Biochemist: What surface does this minibinder cover on calcineurin subunit B from Debaryomyces hansenii?

Target: MGVASSKILENLMEGTNFDKEEIERLRKRFMKLDKDGSGTIDKNEFLTIPGISSNPLAARLMDVFDEDGNGTIDFQEFIMGLSAFSGKTSKLDKLKFAFKIYDIDRDGYIGNGELFIVMKMMVGKNLQDEELQQIVDKTMMEADEDGDGRLNFHEFKNAVDSKSVASALTLNMI

Starting binder: DDDDDDDEEEDEDFLILLFKILGFLIKPVFGILLRFAKNPKTKKKLKKIYKKELKKIKKAKKQ

Computed backbone of the complex, before any changes:
Amino acid sequence: MGVASSKILENLMEGTNFDKEEIERLRKRFMKLDKDGSGTIDKNEFLTIPGISSNPLAARLMDVFDEDGNGTIDFQEFIMGLSAFSGKTSKLDKLKFAFKIYDIDRDGYIGNGELFIVMKMMVGKNLQDEELQQIVDKTMMEADEDGDGRLNFHEFKNAVDSKSVASALTLNMI
Amino acid sequence: DDDDDDDEEEDEDFLILLFKILGFLIKPVFGILLRFAKNPKTKKKLKKIYKKELKKIKKAKKQ
């Protein structure tokens, strides 16, 4: 497309389900967010997206897009993160992405405290902390197969994919 | 007067995808919460919160 971006465009088309026109539209949107033309967007710019700051997981989503943890997202990270939920992405890969939301320390495990923090973001003041902590403790006790007090991805997946989770949501969705 | 539906559809591709991600991410949270909450009153609160968060995402997609 342009001289500076044609190799990036080819890599993104090969690494994602997006076609050329979709990538160009997303690039225009990225440029609108990148007000100083630095080639990156920071957390403040990300949170200016209409409706995003009202979502309790928005800050976690920003952190997950920011693969190298430098506090900013470049265009390639932006496209790769969005592509995680294209129509062709497997449920397993979507769950791997969701696991990163809980894994605040990026150590490959979800600890009791991390699970509490993410769930507290969602429930806020609607549950007392003691009540939420009891749910978190029971979750860890039942899903932690090796008893080390934390969940790996396999244990997380089993906790989420269980037949009882589908019934609890009353949605017949997996 | 132009037809507003077509113009809004183009602007929404990015936002639809972004909020689709957010909508997917809240499901494991509430799935686990509902699975391990024992108190029926707590389960009712959790279902209400879940529906509210889904409604917020649907509203944001229409922006």
């Amino acid at each position: 497309m342009g001289v500076a971006s044609s190799k990036i465009l080819e890599n993104l088309m090969e690494g994602t389900n997006f076609d050329k026109e979709e990538i160009e539209r997303l690039r225009k949107r990225f440029m609108k967010l990148d007000k100083d033309g630095s080639g990156t967007i920071d957390k403040n710019e990300f949170l200016t997206i209409p409706g995003i700051s009202s979502n309790p997981l928005a800050a976690r989503l920003m952190d997950v897009f920011d693969e190298d943890g430098n506090g900013t997202i470049d265009f390639q990270e932006f496209i790769m993160g969005l592509s995680a939920f294209s129509g062709k992405t497997s449920k397993l890969d979507k769950l791997k992405f969701a696991f990163k939301i809980y894994d605040i320390d990026r150590d490959g495990y979800i600890g009791n405290g991390e699970l509490f923090i993410v769930m507290k973001m969602m429930v806020g003041k609607n549950l007392q902390d003691e009540e939420l902590q009891q749910i978190v403790d029971k979750t860890m006790m039942e899903a932690d197969e090796d008893g080390d007090g934390r969940l790996n991805f396999h244990e997380f997946k089993n906790a989420v994919d269980s037949k009882s989770v589908a019934s609890a949501l009353t949605l017949n969705m997996i | 007067d132009d037809d507003d539906d077509d113009d809004e559809e183009e602007d929404e591709d990015f936002l639809i995808l972004l909020f689709k991600i957010l909508g997917f991410l809240i499901k494991p949270v509430f799935g686990i919460l509902l699975r391990f909450a024992k108190n029926p009153k707590t389960k009712k609160k959790l279902k209400k919160i879940y529906k509210k968060e889904l409604k917020k995402i649907k509203k944001a997609k229409k922006q």

Structural biologist: A long, mostly hydrophobic one with charged edges. The binder's first helix covers most of it, and the second adds a smaller patch. All structures and outcomes here are computed, and would need experiments to confirm them. Each step mutates the template, the best design so far.

Biochemist: What does L22H do?

Structural biologist: It is computed to be neutral, so the template stays. In the first helix, leucine touches target Asn55 and Leu61; histidine keeps Asn55 and trades Leu61 for Pro56.

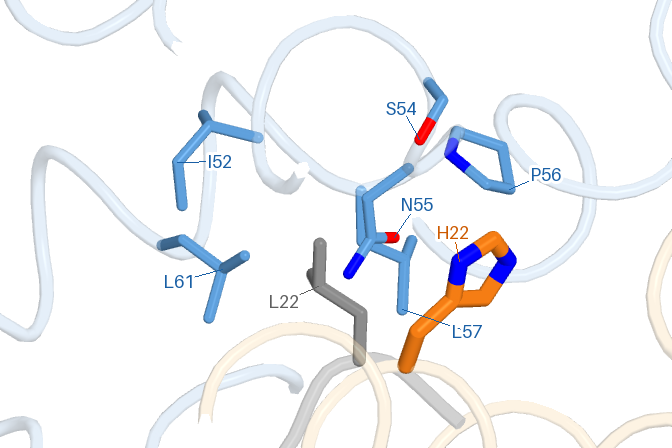
L22H near target Asn55, Pro56 and Leu61, with the old side chain gray, the new one orange and target residues blue. Only one of the repeated predictions is pictured each time, with dashes for its possible hydrogen bonds; some don't hold up in repeat predictions, and the text doesn't count them.

Biochemist: And P28V?

Structural biologist: The modelled interface improves, and Val28 joins the template. It keeps proline's contact with target Val160 and adds Phe156. Extra hydrophobic packing may help, as may restoring a backbone NH within the first helix.

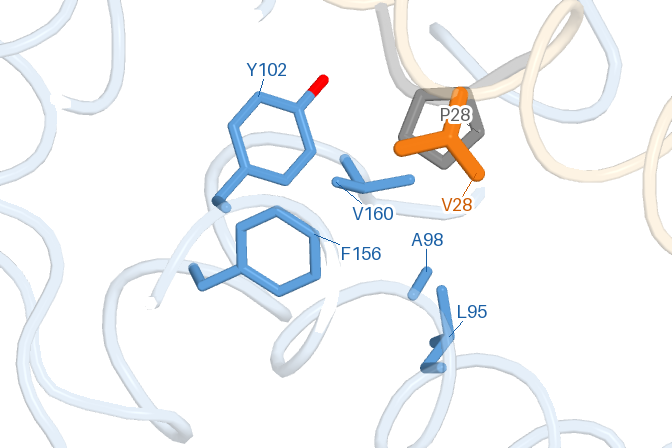
P28V beside target Phe156 and Val160.

Biochemist: What about I21V, I32D and K56E together?

Structural biologist: They are far inferior by the score. Binder Ile32 nestles among target Met119, Thr139, Phe156 and Val160, whereas aspartate retains only Met119. The shorter Val21 loses target Leu82, and Glu56 loses a marginal contact. Burying a charge is the likeliest cost, though it isn't isolated.

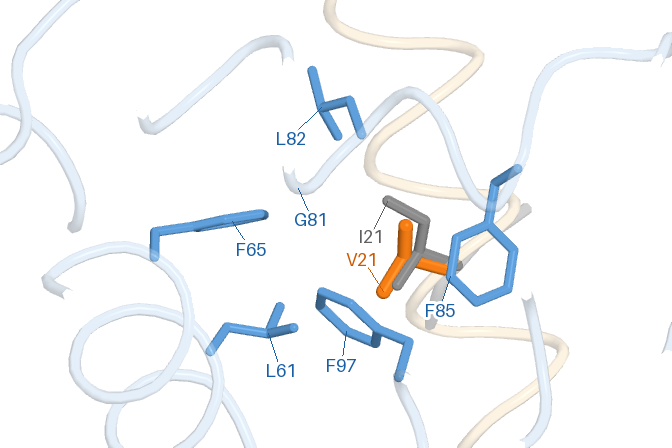
I21V among target Leu82, Phe85 and Phe97.

Biochemist: How do D11F, E12K, E53Y and L54M fare?

Structural biologist: They tie with the template and aren't kept. In the second helix, Tyr53 retains glutamate's contacts with target Pro56 and Met122, adding a hydrogen bond to the latter's backbone. The others make little or no contact.

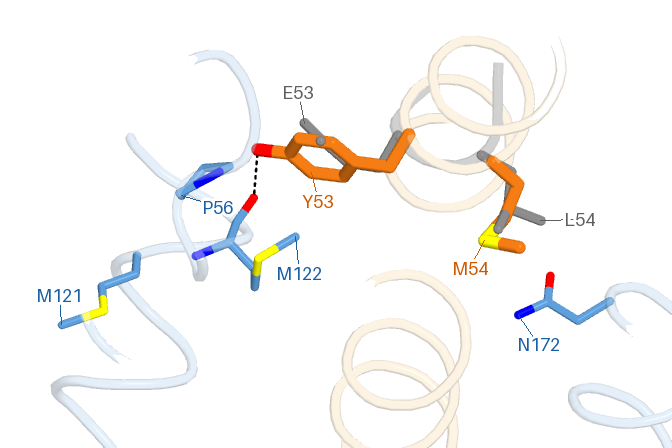
E53Y and L54M with target Pro56 and Met122.

Biochemist: And L25K, L33I and I49P?

Structural biologist: That step is computed to be strongly unfavorable. In the template, Leu25 meets target Phe97, Ala98 and Ile101, Leu33 meets Met119 and Ile135, and Ile49 meets Val123 and Asn126. The mutant can't be placed reliably, so I can only suspect a buried lysine or a proline disrupting the second helix.

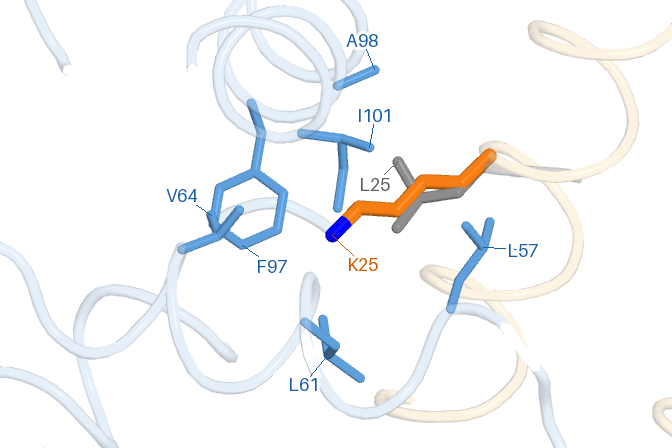
The L25K site with target Phe97, Ala98 and Ile101.

Biochemist: What happens with F24H?

Structural biologist: The modelled interface holds steady, and Phe24 stays. Both rings lie against target Phe85 and Lys94. Histidine loses target Leu95 but hydrogen-bonds to the Lys94 backbone, perhaps an even exchange.

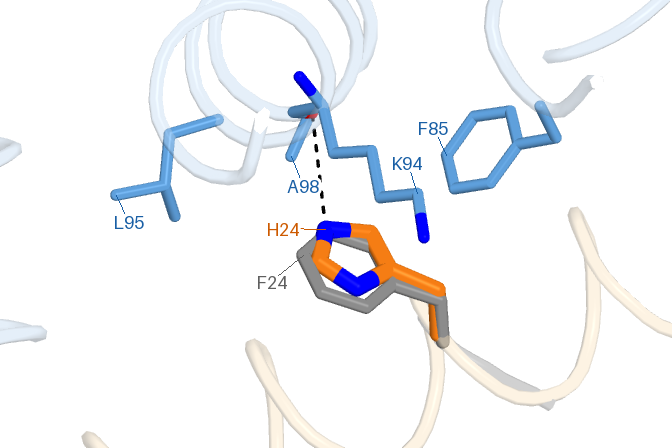
F24H beside target Phe85, Lys94 and Leu95.

Biochemist: And V28I?

Structural biologist: It is level by the score, so valine remains. Isoleucine touches the same target residues, Phe156 and Val160, and its extra carbon finds no new partner.

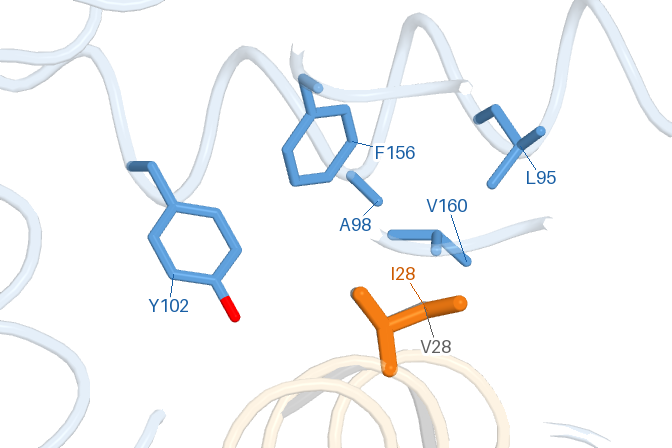
V28I near target Phe156 and Val160.

Biochemist: What of D1L, I21L, R35M and K45Y?

Structural biologist: The modelled interface deteriorates. Methionine can't reproduce the hydrogen bonds from binder Arg35 to the backbone of target Asn158 and Ala159, and Tyr45 forfeits lysine's salt bridge to target Glu131. Leu21 trades target Leu82 for Leu61, while position 1 stays free. The lost polar bonds plausibly contribute.

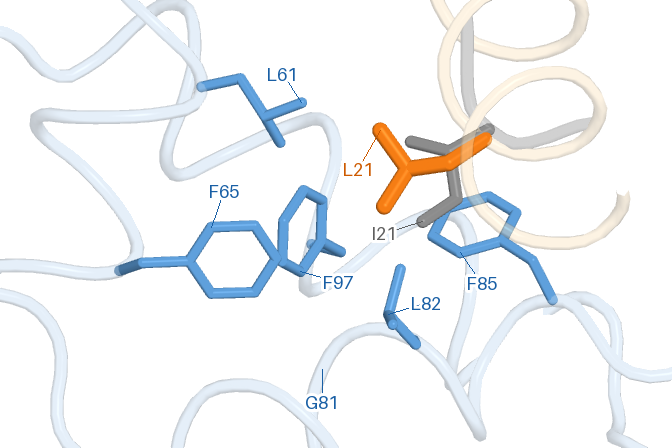
I21L among target Leu61, Leu82, Phe85 and Phe97.

Biochemist: And D11Y, E12K and G23A?

Structural biologist: They are computed to be neutral and are left out. Tyr11 reaches target Arg29 and Pro50, where aspartate had no lasting partner, but positions 12 and 23 remain unengaged.

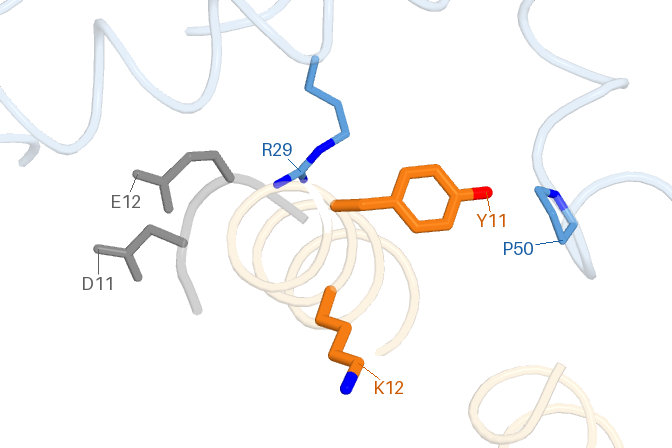
D11Y and E12K near target Arg29 and Pro50, with the old binder overlaid on the new pose.

Biochemist: How about E10F, V29L, F36R and I57A?

Structural biologist: By the score it's a draw, so the template stands. Binder Phe36 rests on target Lys138, Thr139 and Glu142; arginine keeps the first two and forms a salt bridge with the third. Leu29 adds target Met119, Phe10 leans on target Arg25, and Ala57 makes no contact. Losses elsewhere, including one binder Arg35 hydrogen bond, may offset the gains.

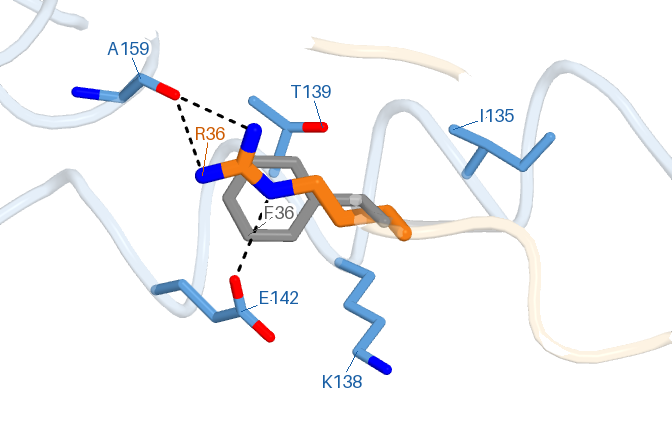
F36R beside target Lys138, Thr139 and Glu142.

Biochemist: And F19M?

Structural biologist: The modelled interface is about as good, and the mutation isn't adopted. Methionine keeps target Gly51 but lets go of Ile52, suggesting that this contact is dispensable.

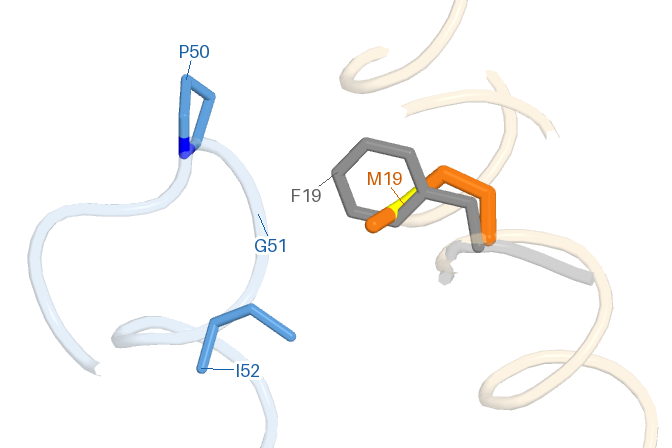
F19M near target Gly51 and Ile52.

Biochemist: What do E12K, F24Y, F36Y and I49T give?

Structural biologist: A neutral computed result, with no change of template. Both tyrosines preserve most of the phenylalanine packing, and Lys12 stays free. Thr49 loses target Val123 and only grazes Asn126, which seems tolerable in this combination.

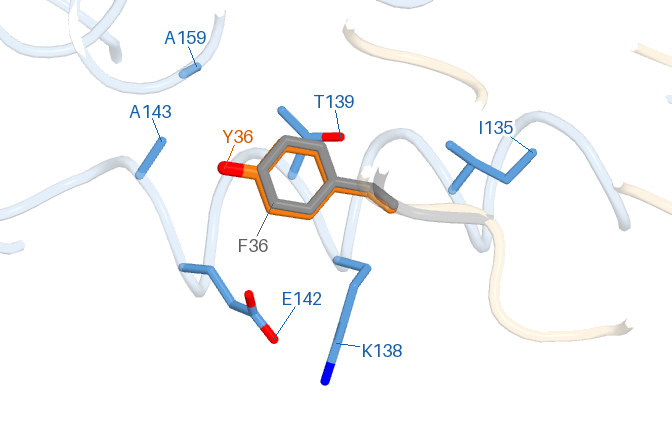
F36Y with target Lys138, Thr139 and Glu142.

Biochemist: And D11Y, E12K and K27R?

Structural biologist: They are equivalent by the score and aren't carried forward. Tyr11 again finds target Arg29, Lys12 finds nothing, and position 27 shifts from target Leu171 to Met173.

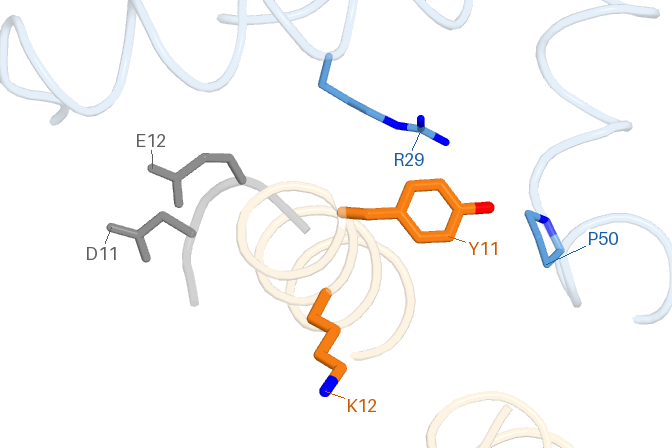
D11Y and E12K by target Arg29 and Pro50, with the old binder superimposed on the new pose.

Biochemist: What about D3F, F14M and L22Y?

Structural biologist: This step is computed to be favorable, and all three enter the template. Tyr22 leaves target Leu61 to lie along the Ser54, Asn55 and Pro56 loop, hydrogen-bonding to the Ser54 backbone. Met14 covers less than phenylalanine but retains target Arg29, Ile49 and Phe78. Phe3 has no lasting partner. The hydrogen bond, which His22 lacked, may help, but no mutation here is tested alone.

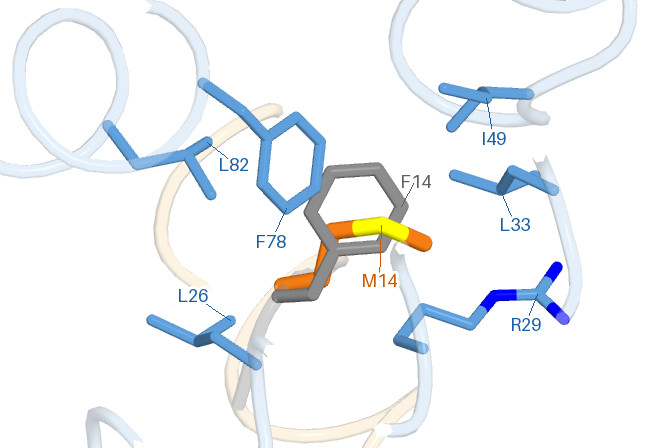
F14M among target Arg29, Ile49 and Phe78.

Biochemist: And D6A, D13K, F19L and V29T?

Structural biologist: That design is superior by the score and becomes the template. Thr29, similar in shape to valine, keeps target Met122, loses Met119 and hydrogen-bonds to Tyr102. Reversing the charge at position 13 switches its salt bridge from target Arg25 to Glu22. Leu19 only brushes target Gly51, and Ala6 is free. Either new polar pairing could contribute.

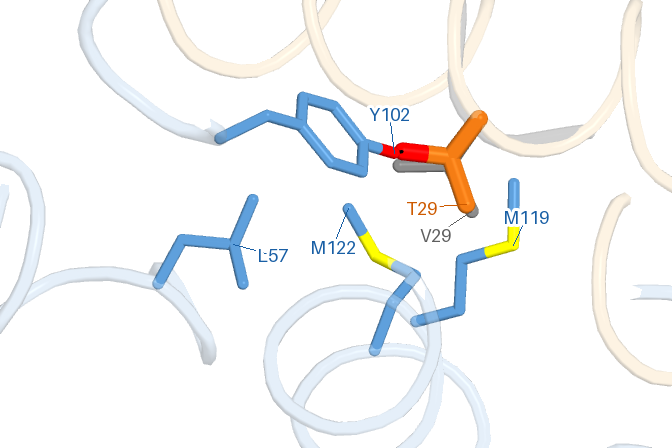
V29T beside target Tyr102, Met119 and Met122.

Biochemist: How do L18Y, K20R, L25P and K52R fare?

Structural biologist: The modelled interface deteriorates sharply. Leu18 fits against target Gly51, Ile52 and Leu82, whereas the bulkier tyrosine only skims that patch. Pro25 exchanges target Leu57 and Ala98 for Phe85 and Phe97, and probably distorts the first helix. The arginines keep the lysines' contacts, so they look less responsible.

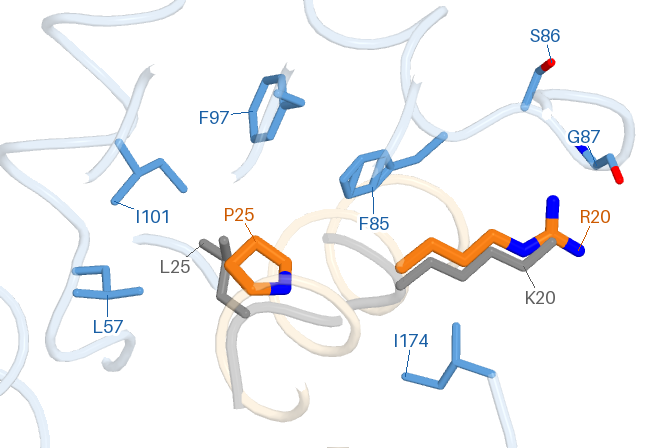
L25P and K20R with target Leu57, Phe85, Phe97 and Ile101.

Biochemist: And K20F, K27R and R35E?

Structural biologist: They are computed to be unfavorable. Glu35 hydrogen-bonds to target Ser164 but loses arginine's bonds to the Asn158 and Ala159 backbone, whose carbonyls presumably need a donor. Phe20 adds target Lys94 and Arg27 settles on target Leu171, so position 35 is my suspect, though the blame can't be separated.

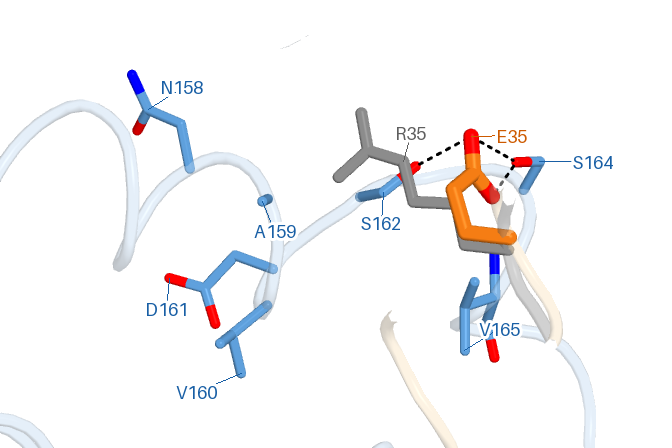
R35E near target Asn158, Ala159 and Ser164.

Biochemist: Which design is best overall?

Structural biologist: The one carrying D3F, D6A, D13K, F14M, F19L, L22Y, P28V and V29T. It is far superior to the start by the score, with a confidently predicted interface.

Final binder: DDFDDADEEEDEKMLILLLKIYGFLIKVTFGILLRFAKNPKTKKKLKKIYKKELKKIKKAKKQ

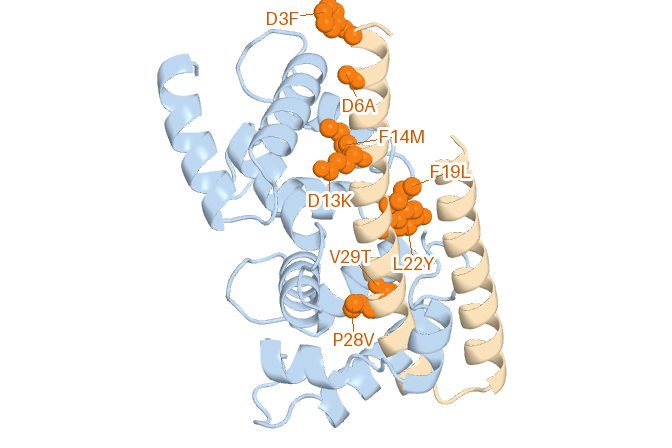
The final complex, with the target pale blue, the binder pale orange and the mutated side chains as orange spheres.

Biochemist: So what does this target want from a binder?

Structural biologist: The predictions favor an unbroken helix with a long hydrophobic face. Binder Met14, Leu17 and Leu18 cover the patch around target Phe78 and Leu82. Binder Ile21, Phe24 and Leu25 cover target Phe85, Phe97 and Ile101, and binder Val28, Ile32 and Leu33 cover target Phe156 and Met119. Valine replacing proline at 28 is the only gain traced to one mutation, and isoleucine does about as well.

Around that face, the favored designs have matched polar groups: Tyr22 for the target's Ser54 backbone, Thr29 for its Tyr102, Arg35 for its Asn158 and Ala159 backbone, and Lys13 and Lys45 for its Glu22 and Glu131. Binder positions 11, 12, 19 and 36 appear permissive.

The predictions argue against charge at binder positions 25 and 32, proline within either helix, and replacing Arg35, although those warnings rest mostly on combined mutations.